Student: The target is a YokE-like PH domain-containing protein from Acholeplasmatales, possibly just one domain of it: MGNNDLIQLAKSLELCDERGLVAKCVIAYTGAHQAANIMFGRTQGAGSDGFIGIFKDQVVCFETNTMGTKPTKERFRVSFEFITAHEVKKGFLGLNNQLTISTEKDFFKLYFMGKRRPMIEQINQAIV

The starting binder is a nanobody: QVQLVESGGGLVQAGGSLRLSCAASGRLSSNYAMAWFRQAPGKEREFVAAVTWDGDTGYADSVKGRFTISRDNAKNTVFLQMNSLKPEDTAVYYCAAGDFLYDLGDASNFRYWGQGTQVTVSS

Predicted complex (target, then binder):
């Protein structure tokens, strides 16, 4: 899927808007989901392939198709007013960087490759 | 399931070069980074280099400028070009694949491992 095709699909899903702020990521398993993986012997707790974007005053995250190439199903949609903290953290050697987003009730952790840092920084900076 | 098979190890004089290959059988999702670790006798397994699916790379300080990791996603193969080899590079080299949700410098976070290939650098 070309970049323009991705942005058009993301706009149609209200995953991003005319700013075109959308990036591939991995949605980390956290909390109860991580505990369930351990209980069932799935100790390599990957995440799910995802896309993160900005639509109006919302941070939006979608899961992907099996191949990880396009957004398919909304995972979360959080208005900026409920976000209490958000930051980008550098990972080991810049390879597995993180975007974290906190609300009073939820914590979202998203991983991304170093090549995606410019777009992820723009997404993080858009949260006002 | 994924199997990793290393090749290209051997004996080389200091200052020489070797190219290691690691072929993966089976499917690895795009969350997996491929890495090389090495273990010298009496030492713990240590990180050498990693490459992400998108081609981002990282290196241990001890090998920067001498080693180059690369990846051919079409062939599910990762390579380690080792130049300017030193006796201190003597070790068994392991190919590994790990989910990049975890610290990629920590060997315990890698799910798949090859059996290793010996590299010996003589002075």

Where do they meet?

Tutor: The target's site combines hydrophobic residues on strands (Val26, Tyr111, Phe112, Met113) and a loop (Phe92, Leu93, Leu95) with polar features, including Asp49, Asn96 and a positively charged helical stretch, Gly114 to Arg116. All three of the binder's CDR loops reach it. Structures and binding effects alike are computed, not measured.

Student: The first candidate makes the binder substitutions Trp53Tyr in CDR2 and Tyr102Arg in CDR3. What happens?

Tutor: The pair is expected to help greatly and gives us the working design. Trp53 only grazed the target's Met113, whereas the smaller tyrosine rests against it, perhaps fitting better. Arg102 gives up tyrosine's contacts with target Gln44 and Gly45 but keeps the backbone hydrogen bond to Asn96. The binder's Phe100 also gains contact with target Phe112. Neither substitution can be credited alone.

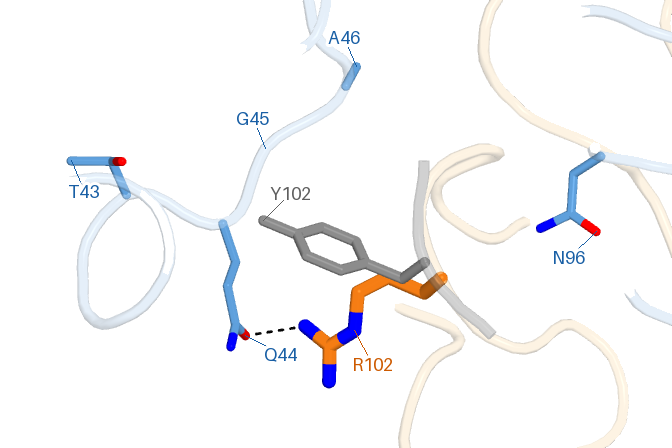
Tyr102Arg near target Gln44, Gly45 and Asn96, with the old side chain gray, the new one orange and target residues blue. These views use one predicted model apiece and draw its polar contacts as dashes; a bond that most other predictions lack is treated as absent in the text.

Student: What about Leu101Phe and Arg111Asp, both in CDR3?

Tutor: They are expected to help, and both join the working design. Phe101 keeps leucine's contacts with target Val26 and Tyr111 and trades Ala46 for Gly45; a flat ring may suit that patch. Binder position 111 has no lasting contact before or after, so its share is unclear. Elsewhere, the binder's Asn31 loses a hydrogen bond to target Gly47, and its Leu104 leaves target Asn96.

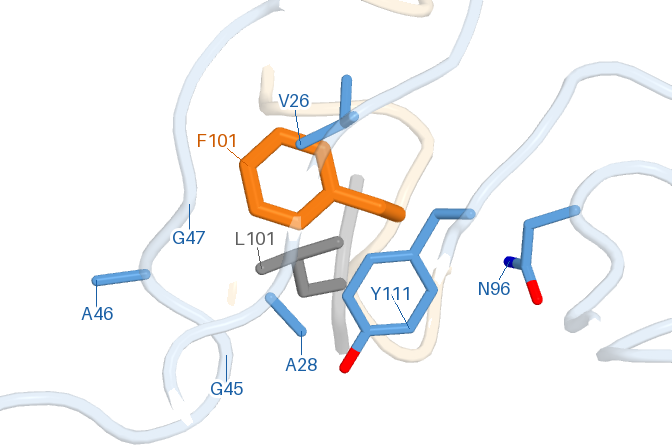
Leu101Phe beside target Val26, Gly45, Ala46 and Tyr111.

Student: And Phe100His with Gly105Ser, in the same loop?

Tutor: That is expected to hurt badly. Phe100 lies against target Val26, Asn96, Tyr111, Phe112 and Met113, while Gly105 skims target Phe92. The candidate cannot be placed reliably, but a smaller, more polar ring plausibly suits this greasy surface poorly.

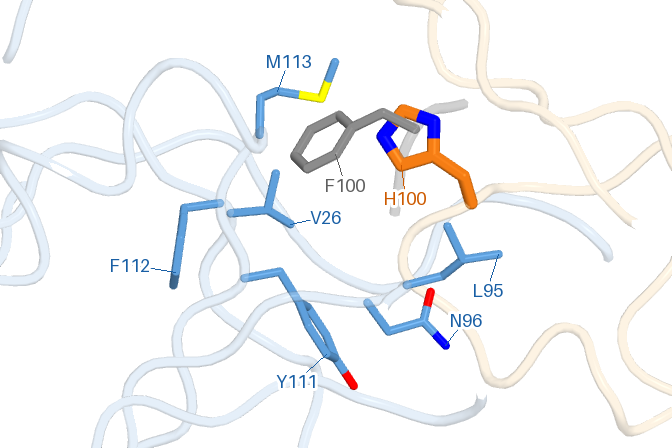
Phe100His among target Val26, Asn96, Tyr111 and Met113.

Student: Suppose we combine Thr52Ala and Asp56Glu in CDR2 with Gly105Pro?

Tutor: Expect them to hurt greatly; no dependable arrangement emerges. Thr52 normally touches target Leu95 and Met113, and Asp56 hydrogen-bonds to the target backbone at Gly114 and Lys115. Alanine offers less surface, glutamate may overreach, and proline restricts the backbone, so any could be responsible.

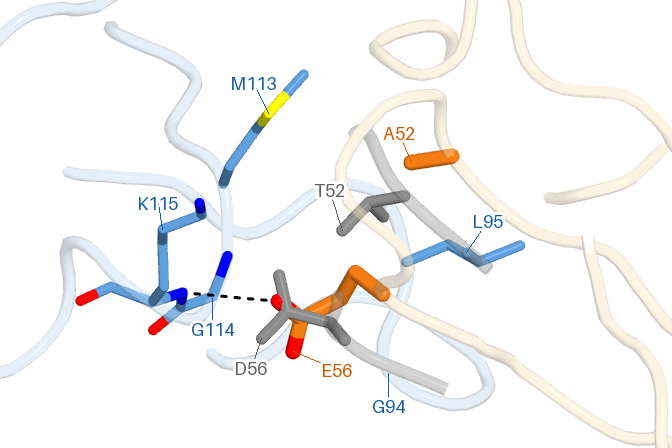
Asp56Glu and Thr52Ala near target Leu95, Met113, Gly114 and Lys115.

Student: How do Tyr53Lys and Gly58Gln fare in CDR2?

Tutor: They are expected to hurt severely, leaving the binding geometry uncertain. Lysine replaces the ring against target Met113 with a flexible, charged chain. Gly58 brushes target Leu93 and Leu95, where a glutamine may lack room.

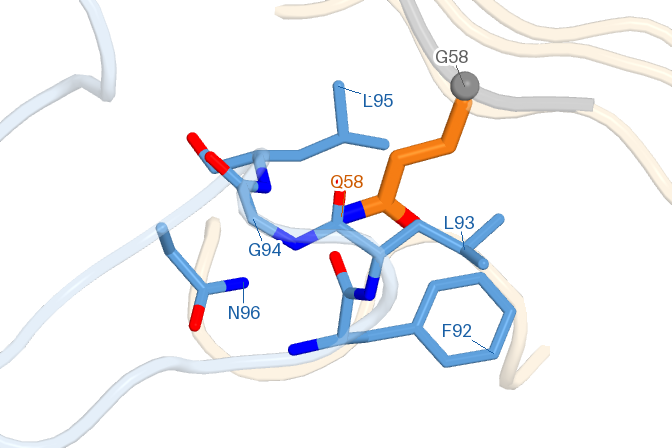
Gly58Gln laid onto the working design's pose, near target Leu93 and Leu95.

Student: What of Asp56Ile with Phe100Leu?

Tutor: This pair is expected to hurt a great deal. There is no trustworthy complex to inspect, but isoleucine's side chain cannot make aspartate's hydrogen bonds to the target helix, and leucine offers less surface than phenylalanine.

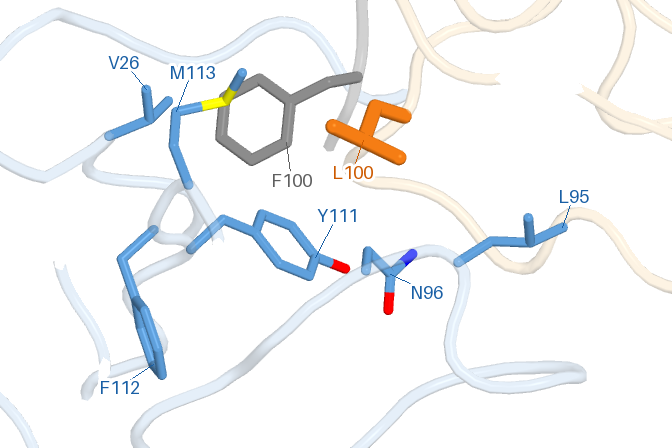
Phe100Leu beside target Val26, Tyr111, Phe112 and Met113.

Student: And if Phe100Leu comes with Asp56Ala?

Tutor: It is again expected to hurt greatly. Ala56 loses the hydrogen bonds to target Gly114 and Lys115 and only brushes Leu95. Leu100 retains target Asn96 and Met113 and adds Leu95, but loses Val26, Tyr111 and Phe112. Among other changes, the salt bridge from binder Asp54 to target Arg116 disappears. Hydrophobicity alone may not suffice at position 100, though neither candidate isolates the leucine.

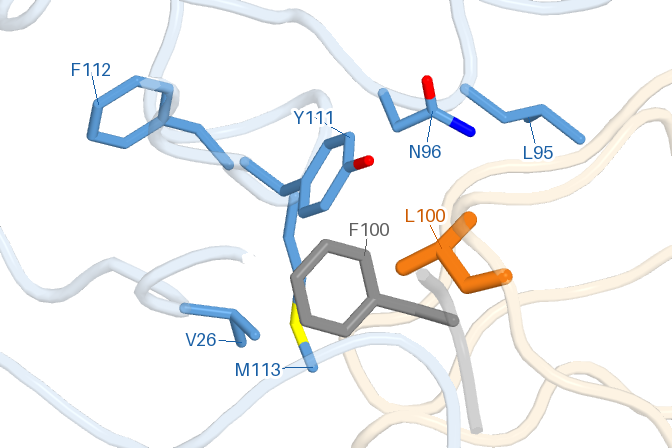
Phe100Leu with target Leu95, Asn96, Tyr111 and Met113.

Student: What happens with Ser30Asn and Asn31Lys in CDR1, plus Asp103Leu in CDR3?

Tutor: Together they are expected to hurt badly, with no convincing placement. Asn31 hydrogen-bonds to target Asp49, whereas Ser30 and Asp103 only graze target Met113 and Phe92, respectively. Lysine might seem a natural partner for aspartate, so the contacts do not readily explain this.

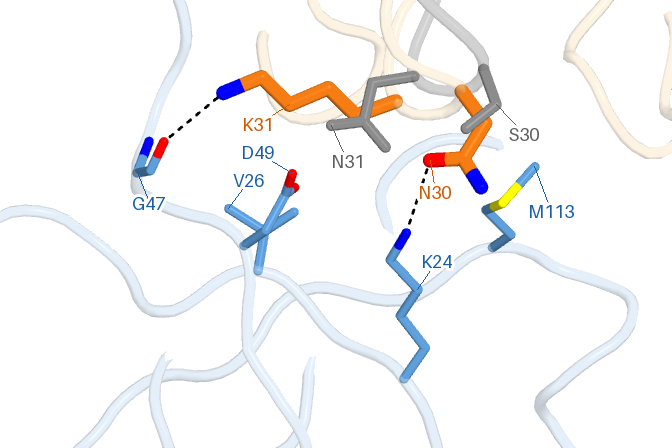
Asn31Lys and Ser30Asn near target Lys24, Asp49 and Met113.

Student: How about Tyr53Arg with Gly58Gln?

Tutor: That is expected to hurt severely, and the new contacts are unresolved. As with lysine, a charge replaces the ring beside target Met113. Both candidates share Gly58Gln, however, so crowding near target Leu93 and Leu95 could explain both.

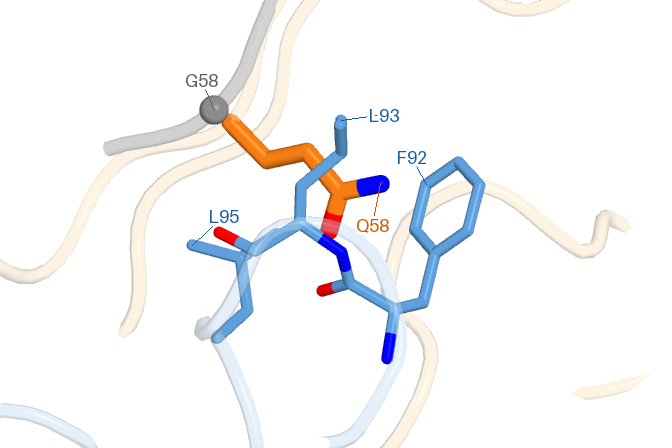
Gly58Gln superimposed on the working design's pose, beside target Phe92, Leu93 and Leu95.

Student: What if Tyr53Trp restores the tryptophan, alongside Asp54Leu?

Tutor: The combination is expected to hurt greatly, and the binder shifts. Asp54 touched target Met113, made a backbone hydrogen bond with Lys115 and paired with Arg116; Leu54 instead meets target Phe112. Trp53 moves to target Val26, Ala46 and Tyr111, and binder Asn31 loses its bond to target Asp49. Removing the charge may release an anchor for CDR2.

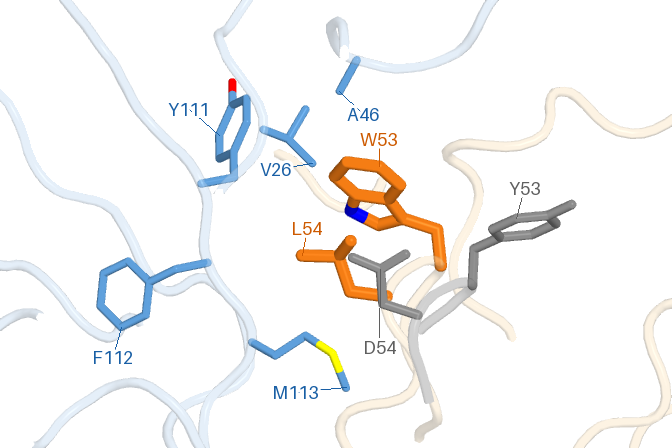
Asp54Leu and Tyr53Trp near target Val26, Tyr111 and Phe112, with the old binder laid onto the new pose.

Student: And Thr52Asn, Asp56Tyr and Leu104Pro?

Tutor: They are expected to hurt heavily, yielding no reliable complex. Asparagine is more polar than the threonine against target Leu95 and Met113, and tyrosine is bulky for aspartate's place by the helix. Proline could distort CDR3 where Leu104 meets target Phe92 and Leu95.

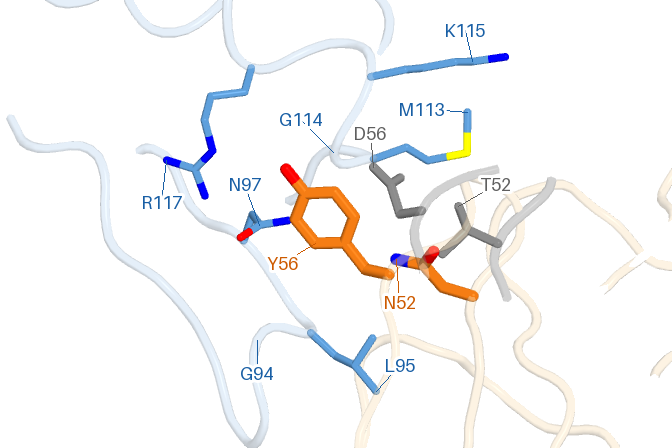
Asp56Tyr and Thr52Asn around target Leu95, Met113, Gly114 and Lys115.

Student: What do Asp56Arg and Gly105Arg do?

Tutor: Expect them to hurt badly. The binder's position is uncertain, but Arg56 would bring positive charge toward target Lys115, and Arg105 would add bulk near target Phe92.

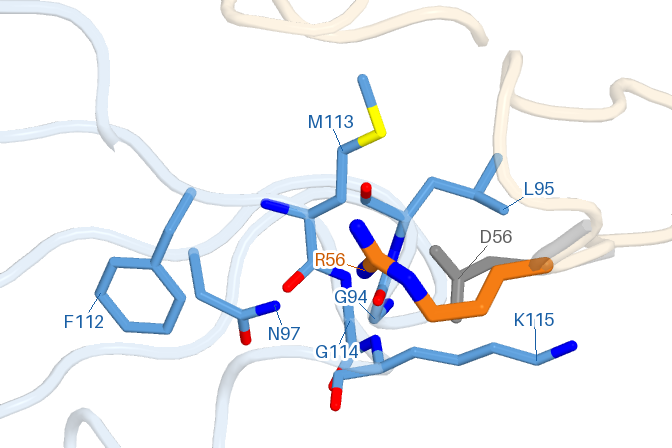
Asp56Arg laid onto the working design's pose, near target Gly114 and Lys115.

Student: And Gly58Pro with Gly105Tyr?

Tutor: These are expected to hurt greatly, with no credible placement. Both glycines make only glancing contact with the target's hydrophobic loop, so their small size or backbone freedom may be what matters.

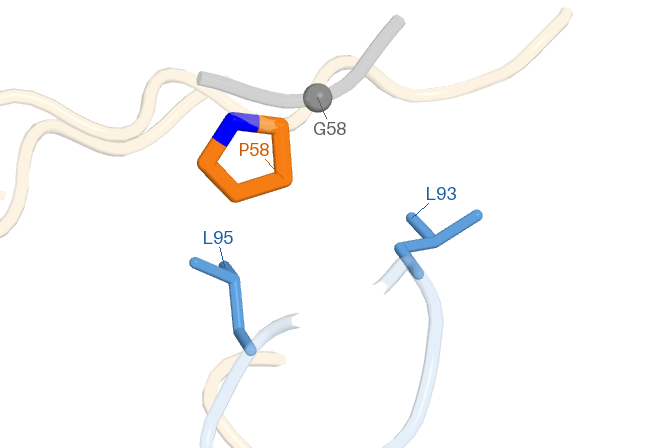
Gly58Pro beside target Leu93 and Leu95.

Student: How does Phe100Arg fare with Gly105Glu?

Tutor: It is expected to hurt severely. No clear arrangement results, but both substitutions aim charges at hydrophobic target surfaces, around Val26 and Met113 and by Phe92, where shedding water would probably be costly.

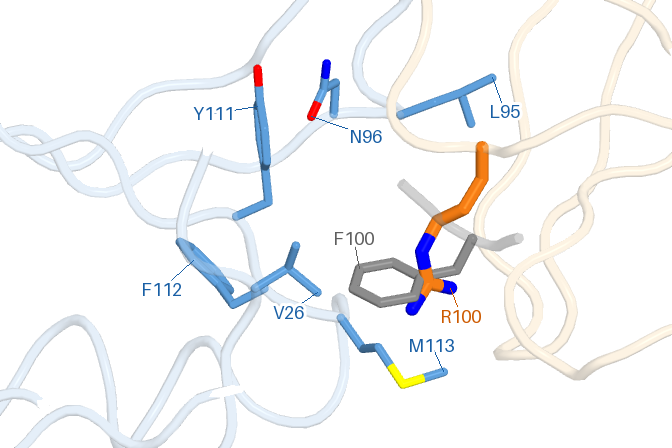
Phe100Arg among target Val26, Tyr111, Phe112 and Met113.

Student: What about Asp56Leu and Gly105Val?

Tutor: They are expected to hurt a great deal, and the fit is undetermined. Leucine resembles aspartate in shape, but its side chain cannot accept hydrogen bonds from the target backbone. Valine may also crowd or stiffen CDR3.

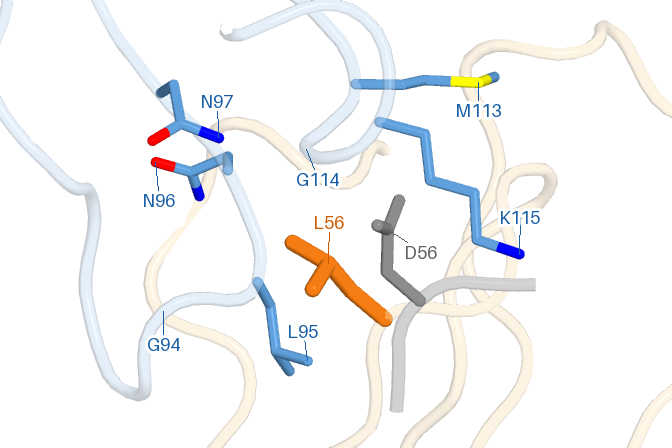
Asp56Leu near target Leu95, Gly114 and Lys115.

Student: And Ser108Glu, Asn109Lys and Phe110Tyr, in CDR3?

Tutor: These are expected to help, and all enter the working design. None of these positions touches the target consistently, before or after. Binder Asp56 gains contact with target Leu95, so the effect may be indirect, but the contacts leave it unexplained.

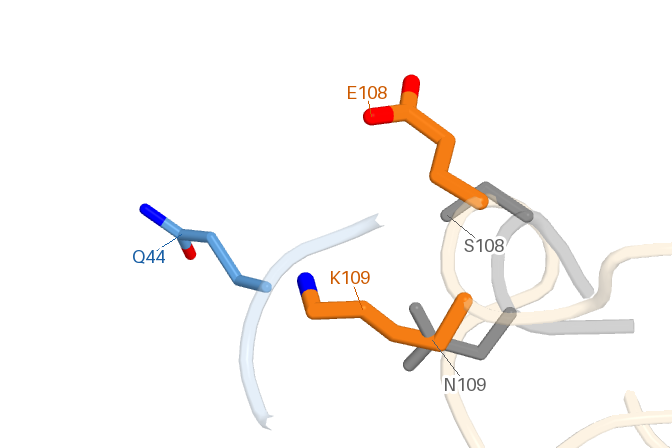
Asn109Lys and Ser108Glu with target Gln44.

Student: Which design comes out best overall?

Tutor: The one carrying Trp53Tyr, Leu101Phe, Tyr102Arg, Ser108Glu, Asn109Lys, Phe110Tyr and Arg111Asp. It has a confidently modelled interface and is predicted to bind far better than the start: QVQLVESGGGLVQAGGSLRLSCAASGRLSSNYAMAWFRQAPGKEREFVAAVTYDGDTGYADSVKGRFTISRDNAKNTVFLQMNSLKPEDTAVYYCAAGDFFRDLGDAEKYDYWGQGTQVTVSS

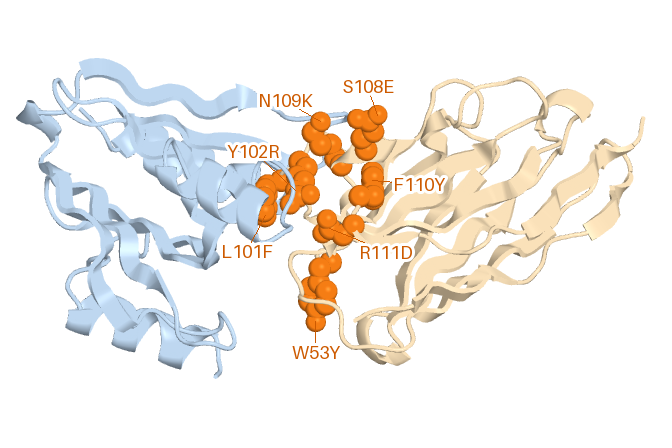
The whole final complex, with the target pale blue, the binder pale orange and side chains differing from the start as orange spheres.

Student: So what does this target want from a binder?

Tutor: The predictions favor aromatic packing with short polar anchors beside it. In CDR3, that means Phe100 and Phe101 over the target patch around Val26 and Tyr111. In CDR2, Thr52 and Tyr53 cover target Met113, Asp54 pairs with target Arg116, and Asp56 hydrogen-bonds to the target backbone at Gly114 and Lys115. The binder's Leu104 and framework Phe47 meet the hydrophobic loop, and its Asn31 bonds to target Asp49.

They disfavor replacing either CDR2 anchoring aspartate, shrinking or charging position 100, putting a positive charge at 53, or enlarging the binder's glycines at 58 and 105. Those substitutions always come in combinations, so each warning about a single position remains an inference.